The starting design was a 65-residue minibinder that rested two of its helices against a helical stretch of a glycosyl transferase from Cyanophyceae. All structures and changes in binding described here were computed rather than measured.

Target sequence: MFINKKISLGLIVYKLYYQPRGFLERLIHKGVTNTILEFHAKLQMEKATYHLKSVNNELAINQLEIHFLTGKKFWYQTCFCAYSMAQNTTFPLRPIIYDDGSLEKKYQDEILRIFPNAKIILKPEIEERIDQYLPQNKFPYLRERRLNYPNMRKVTDIHVGSKGWKLVLDSDMLFFRTPNILLDWLKSPQQPCHMVDVETSYGYSHSLMASLAQAEIPKHINVGICGLKSEEIDWEQLEYWCKTMIEQEGTSYYQEQAIVAMLMAGKSRLVTSTEDYIVMPEREEVIKPKAVLHHYVANSKSCYFRYGWQHLFS

Starting binder: EIEFTKEFIKAFIEEIRETNPGLFSEDEEEIVDEMLKGDLTEEEFEELMERLVKAMLAYEEEQNE

Backbone model:
Amino acid sequence: MFINKKISLGLIVYKLYYQPRGFLERLIHKGVTNTILEFHAKLQMEKATYHLKSVNNELAINQLEIHFLTGKKFWYQTCFCAYSMAQNTTFPLRPIIYDDGSLEKKYQDEILRIFPNAKIILKPEIEERIDQYLPQNKFPYLRERRLNYPNMRKVTDIHVGSKGWKLVLDSDMLFFRTPNILLDWLKSPQQPCHMVDVETSYGYSHSLMASLAQAEIPKHINVGICGLKSEEIDWEQLEYWCKTMIEQEGTSYYQEQAIVAMLMAGKSRLVTSTEDYIVMPEREEVIKPKAVLHHYVANSKSCYFRYGWQHLFS
Amino acid sequence: EIEFTKEFIKAFIEEIRETNPGLFSEDEEEIVDEMLKGDLTEEEFEELMERLVKAMLAYEEEQNE
Repeated sequence: MFINKKISLGLIVYKLYYQPRGFLERLIHKGVTNTILEFHAKLQMEKATYHLKSVNNELAINQLEIHFLTGKKFWYQTCFCAYSMAQNTTFPLRPIIYDDGSLEKKYQDEILRIFPNAKIILKPEIEERIDQYLPQNKFPYLRERRLNYPNMRKVTDIHVGSKGWKLVLDSDMLFFRTPNILLDWLKSPQQPCHMVDVETSYGYSHSLMASLAQAEIPKHINVGICGLKSEEIDWEQLEYWCKTMIEQEGTSYYQEQAIVAMLMAGKSRLVTSTEDYIVMPEREEVIKPKAVLHHYVANSKSCYFRYGWQHLFS
Repeated sequence: EIEFTKEFIKAFIEEIRETNPGLFSEDEEEIVDEMLKGDLTEEEFEELMERLVKAMLAYEEEQNE
């Protein structure tokens, strides 16, 4: 079955957006004009980040931590995500920023201008922690995935060798209303939390995932919002899961989301509403937001860059 | 609205190269080099982009023989 790759719809989406020839196909499909408009909008969003005001929570007590993986390609989106959340609550937020290896000093300085209380954990410290807690000789599959599949770092780099509940947010999101369910979770986390996708996107068969997790796999998990307790992650189990998944069904762009779904299988979970926490919002919703949060994936990226972020300046 | 300054065009090409390493063939790199020589009008930039797309399509056809 998996030898016939023409059947996989997830593989088709991957080819259009993540392989080198996908650029030419997107350019032809989107048109030169729209490609340029989107790129220009992206540059305008990055420039606008330098005009975001400082959110000074340095002296606040009981700061609520929100965790991001970022780098030179995404730093401004991270700033907008965290800023939009901060503008929708009076509770003091503290961004915890994990360097993907490309977070240059100039971007670090700007993050700290906007969020003086932020904590930035740079690549050398991350690599030291990874070497200590996920040594290559014991965790070869997790280490390979971390190296060649950056999304895995949202699990490994944020949680390994750490304690406590962590809310991990994707950078390509914007808040427009008070996120009460997330704020309540941050104040008193009792269970994993996540948002809901428009479809199930795991890249592995349900039977394999359910067999490995020894539980039914929840459908439609989206890791744009991912609340997990670091010490509850069994790294030897994850190593075994990664090995088995790759050997039996290969690699997938969605493997991180699959692993998180397996980690959450069989547990009670706090799940955000699809009405208020929207993955891949339609154009009308991006232009006139009614929801609490938008997660801009795939076809919604164009509207994100052209319209979404501008709401923070009106 | 969009000015096709040398700086803008360079940033655009660098974005493409970073996200698609090794994308451009030798003939395509010549077109890219022409784009990078200086400020362009919108019409000049569109013409060069159309030339670039045509060259990429022709290269694809040669590789699929």

The interface was mostly hydrophobic. On the binder's first helix, Phe8, Ala11, Phe12 and Glu15 gathered around the target's Phe39, and Glu15 formed a salt bridge with the target's Lys42. The binder's third helix ran past the target's Ile36, Val32, Leu27, Ile28 and Leu24. Each design below was made from the best one so far, the incumbent, and compared with it.

## Design 1: I2M+V53I

The binder's Ile2, in the N-terminal loop, lay against the target's His40, while Val53, in the third helix, met the target's Leu27. In summary, I2M+V53I was a predicted setback. No reliable binding pose emerged, so neither mutation could be singled out, and the starting design stayed.

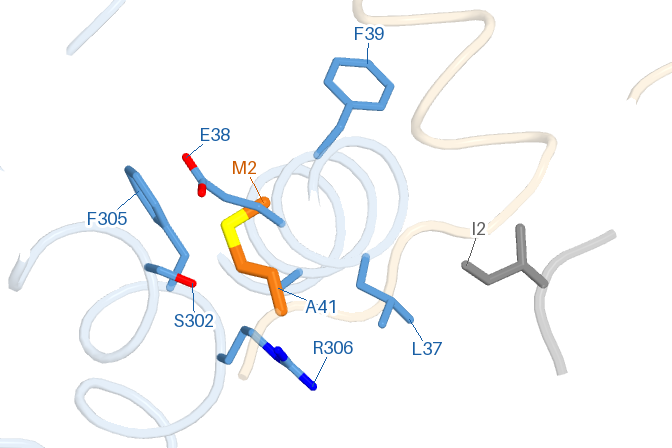
I2M, laid onto the earlier pose near the target's Leu37, Glu38 and Phe39, with the old side chain gray, the new one orange and target residues blue. Dashes in these pictures mark polar contacts in a single prediction; some don't hold up in repeat predictions, and the text doesn't count them.

## Design 2: I16L+E46S

Ile16, in the binder's first helix, leaned on the target's Phe23, and Glu46, in the third, grazed the target's Thr33. The binder with I16L+E46S was predicted to be a weaker hit than the incumbent. It could not be placed with confidence, leaving no contacts to explain why.

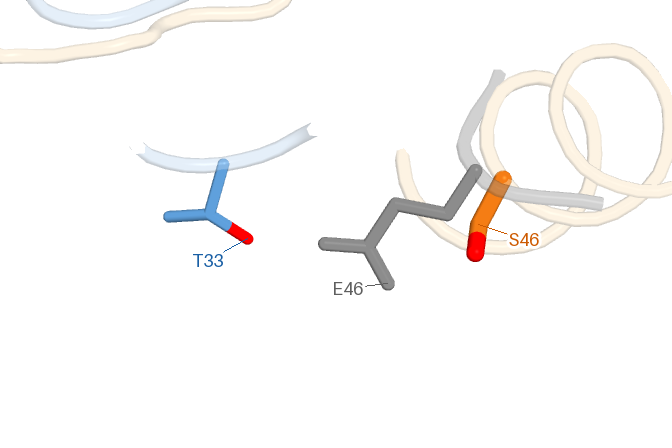
E46S, laid onto the earlier pose beside the target's Thr33.

## Design 3: I16L+G22E

The mutation at Ile16, next to the target's Phe23, was now paired with one at Gly22, a binder loop residue with no lasting target contact. I16L+G22E sent predicted binding down, and the pose was again uncertain. Leucine branches differently from isoleucine and may have fitted poorly, but I16L was never tested alone.

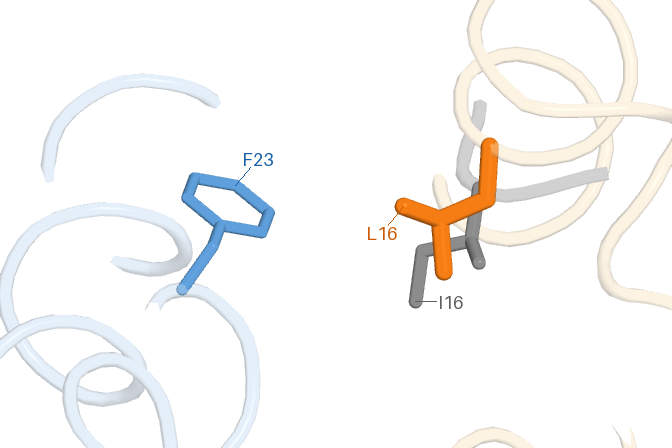
I16L beside the target's Phe23.

## Design 4: E42L+E46S

Both glutamates sat in the binder's third helix, where Glu42 made no regular contact and Glu46 only brushed the target's Thr33. E42L+E46S amounted to a predicted improvement and became the incumbent.

Leu42 nestled against the target's Thr33, Ile36 and Leu37, and Ser46 hydrogen-bonded to Thr33. The pose shifted: the binder's Phe4 gained the target's His40 and Glu50 gained Val32, while Phe8 left Ile36. Leucine plausibly covered a greasy patch ill suited to a carboxylate, with serine supplying a short polar partner for threonine. Their separate contributions remained unknown.

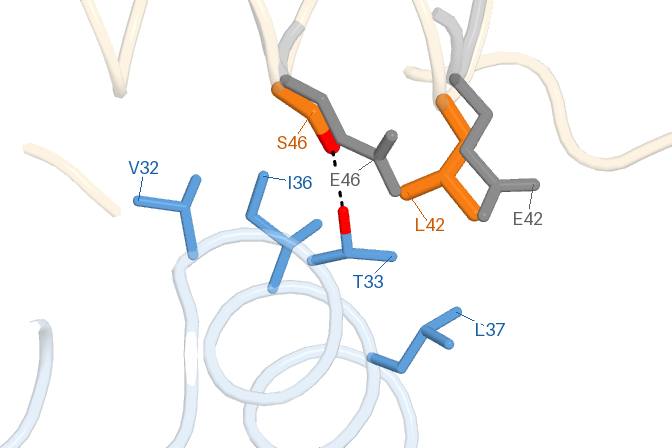
E42L+E46S near the target's Val32, Thr33, Ile36 and Leu37, with the old binder laid onto the new pose.

## Design 5: F4L+E18M

Phe4, in the binder's N-terminal loop, covered the target's Ile36 and His40, and Glu18, in the first helix, skimmed the target's Lys72. With F4L+E18M, the binder was a weaker predicted hit than the incumbent.

Leu4 hardly reached either former partner and Met18 found none, although the binder's Phe8 regained Ile36. Losing the broad aromatic ring was a likely cost, but losing the negative charge near Lys72 could also have mattered.

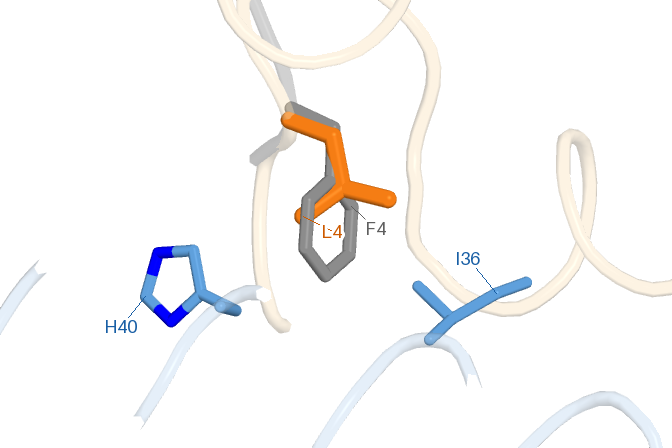
F4L beside the target's Ile36 and His40.

## Design 6: I2M

In the incumbent, the binder's Ile2 made only glancing contact with the target's Leu37 and His40. I2M on the binder brought predicted binding up, and it was carried forward.

Met2 settled against Leu37, and the binder's Val53 picked up the target's Leu24. Methionine's longer, flexible chain probably reached surface that isoleucine could not. A mutation from an unsuccessful pair can thus be worth retesting, though here the background had also changed.

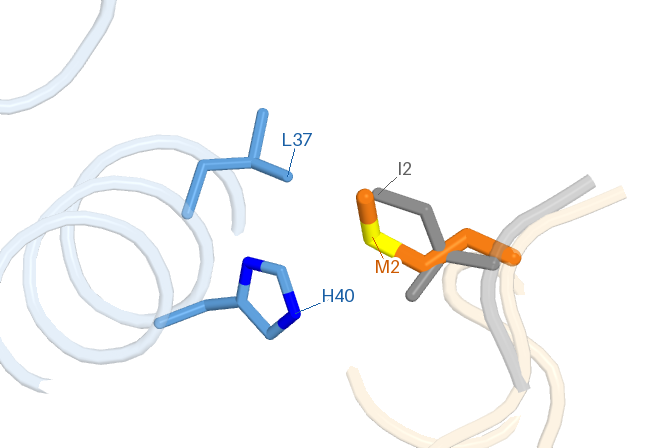
I2M beside the target's Leu37 and His40.

## Design 7: V53I

The binder's Val53 now sat among the target's Leu24, Leu27 and Ile28. Taken alone, V53I came out as a computed setback and was dropped.

Ile53 kept Leu24 and Leu27 but lost Ile28. The pose moved, separating the binder's Glu50 from the target's Val32, and Met56 from Phe23. The site may already have been full, so that one more carbon disturbed the neighbouring contacts.

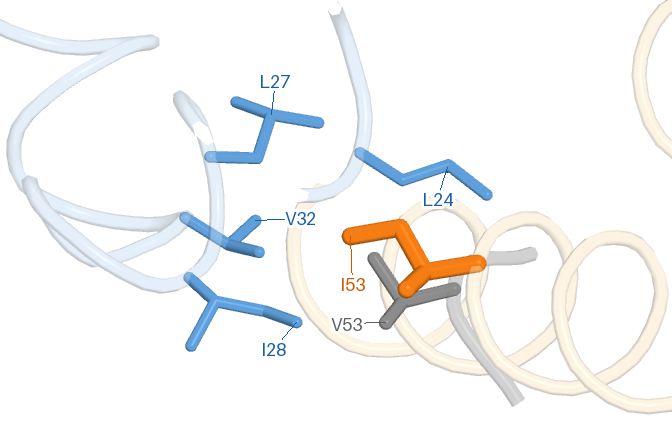
V53I among the target's Leu24, Leu27, Ile28 and Val32.

## Design 8: F12W+N20S

Phe12, in the binder's first helix, fitted against the target's Thr35, Ile36 and Phe39, and the loop residue Asn20 touched the target's Phe23. The binder carrying F12W+N20S was predicted to be a far weaker hit than the incumbent.

No trustworthy pose was found. Tryptophan may have been too large for the space, or serine may have unsettled the loop; the pair could not distinguish these explanations.

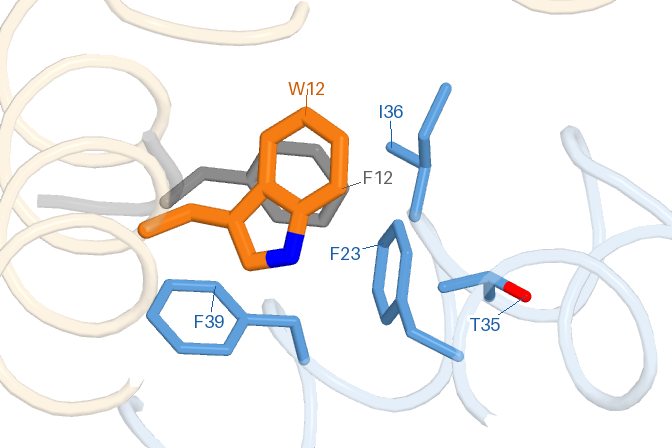
F12W, laid onto the earlier pose near the target's Phe23, Thr35, Ile36 and Phe39.

## Design 9: N20A+V53I

These mutations replaced the binder's Asn20, beside the target's Phe23, and Val53, amid the target's Leu24, Leu27 and Ile28. With N20A+V53I, modelled binding went down against the incumbent.

Ala20 met the target's Pro20 and Leu24 instead of Phe23, and Ile53 kept valine's partners. The binder's Thr19 gained Phe23 and Leu57 gained Arg21, but Met56 lost Phe23, as it had with V53I alone. That repetition suggested that isoleucine disturbed the nearby packing, though alanine's share was unclear.

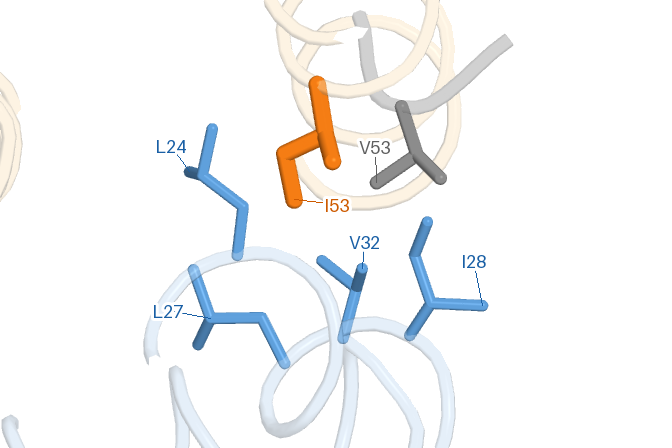
V53I with the target's Leu24, Leu27, Ile28 and Val32.

## Design 10: A11E

Ala11, in the binder's first helix, rested its methyl group on the target's Phe39. The verdict on A11E was a predicted setback.

Glu11 touched both Phe39 and the target's Leu43, but it brought a charge to hydrophobic surface. The cost of stripping water from the carboxylate probably outweighed the added contact.

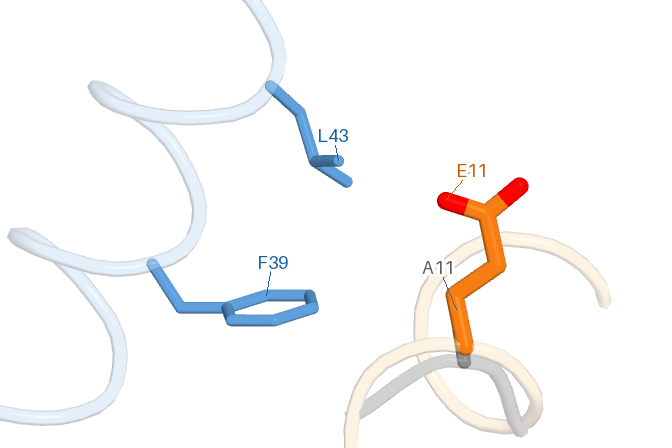
A11E beside the target's Phe39 and Leu43.

## Design 11: E50K

Glu50, in the binder's third helix, lay against the target's Val32. The binder with E50K was expected to be a weaker hit than the incumbent.

Lys50 still touched Val32, so the contacts did not explain the result. Reversing the charge may have altered longer-range electrostatics.

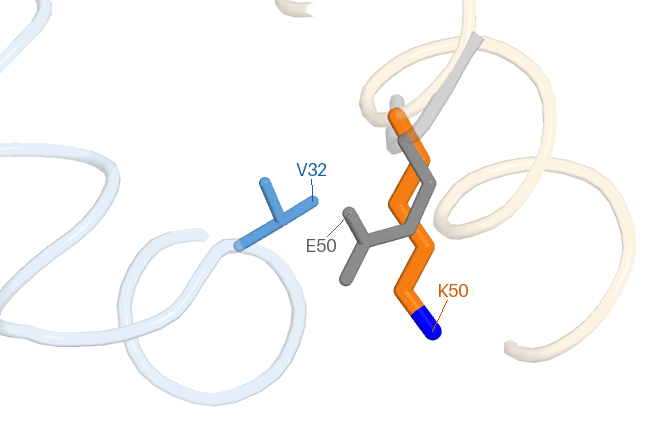
E50K beside the target's Val32.

## Design 12: L23I

The binder's loop residue Leu23, which had started against the target's Phe23, by now only grazed the target's Pro20. L23I raised predicted binding and joined the incumbent.

Ile23 made contact with Phe23. Moving the branch closer to the backbone probably presented the side chain better to the aromatic ring, with no change in size or charge.

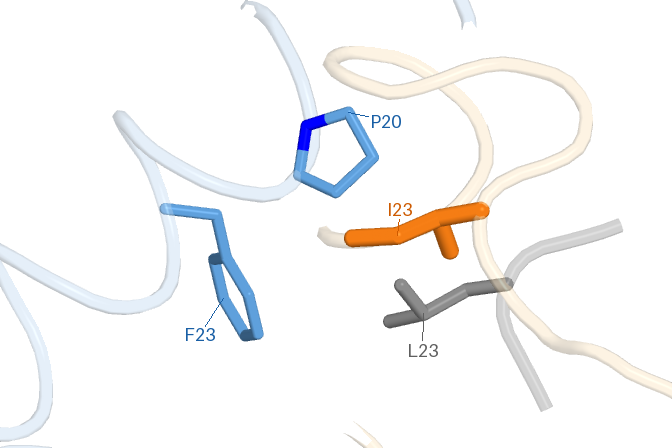
L23I near the target's Pro20 and Phe23.

## Design 13: N20A

The binder's Asn20 still lay on the target's Phe23, in the same loop as the new Ile23. On its own, N20A was a setback in the predictions.

Ala20 touched the target's Pro20 instead, and the binder's Met49 lost the target's Leu27. Every design that shortened Asn20 had fared worse, suggesting that asparagine helped by reaching Phe23 or by shaping the loop.

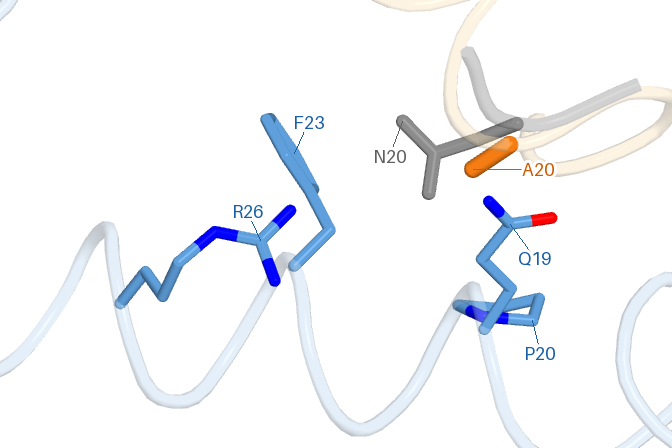
N20A near the target's Gln19, Pro20, Phe23 and Arg26.

## Design 14: M49K

Met49, in the binder's third helix, spanned the target's Leu27 and Val32. The binder with M49K was a far weaker predicted hit than the incumbent.

Its placement became uncertain. Lysine resembles methionine in length and flexibility, but it would probably have buried a charge between hydrophobic side chains.

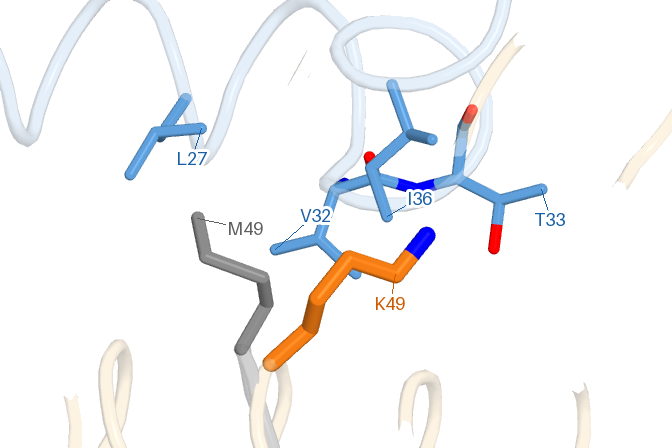
M49K, laid onto the earlier pose near the target's Leu27, Val32, Thr33 and Ile36.

## Design 15: S46D

Ser46, in the binder's third helix, held the hydrogen bond to the target's Thr33. S46D on the binder drove computed binding far down.

No dependable pose remained. Aspartate can accept hydrogen bonds, but its charge and extra bulk may have been unwelcome so near the target's Val32 and Ile36.

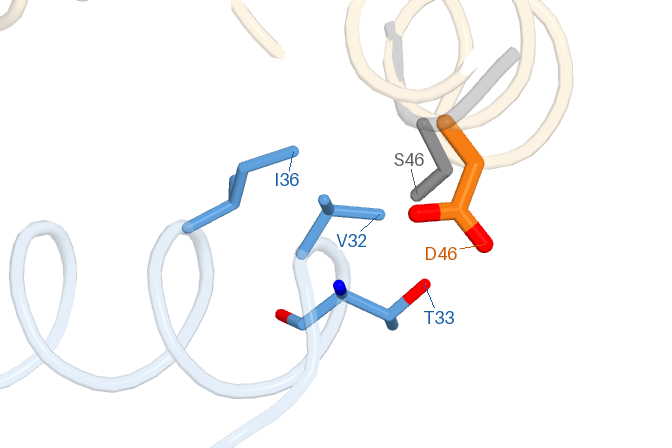
S46D, laid onto the earlier pose near the target's Val32, Thr33 and Ile36.

## What the target wanted

The best binder was design 12, which carried I2M+L23I+E42L+E46S. It ranked far above the start, with a confidently predicted interface.

Final binder: EMEFTKEFIKAFIEEIRETNPGIFSEDEEEIVDEMLKGDLTLEEFSELMERLVKAMLAYEEEQNE

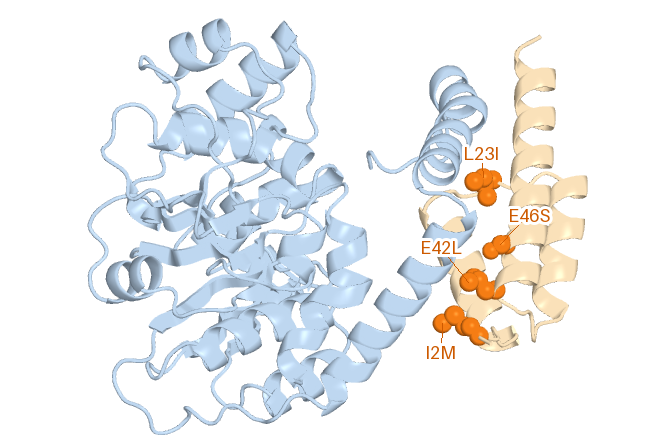
The final complex, with the target pale blue, the binder pale orange and the mutated side chains as orange spheres.

The predictions favored close hydrophobic cover of the target's helices. Around the target's Ile36, Leu37, Phe39 and His40, that came from the binder's Met2, Leu42 and phenylalanines at 4, 8, 12 and 45, with a small Ala11. The target's Phe23 was met by the binder's Ile16, Asn20, Ile23 and Met56, and the patch of Leu24, Leu27, Ile28 and Val32 by Met49, a compact Val53 and Leu57.

Polar groups suited places where they had a partner: the binder's small, neutral Ser46 with the target's Thr33, and Glu15 and Glu60 in salt bridges with Lys42 and Arg21, though those bridges were never tested.

The predictions argued against charges at binder positions 11, 46 and 49, lysine at 50, extra bulk at 53 and a shorter side chain at 20. Leucine at 4 or 16 and tryptophan at 12 were suspect too, but only on the evidence of paired mutations.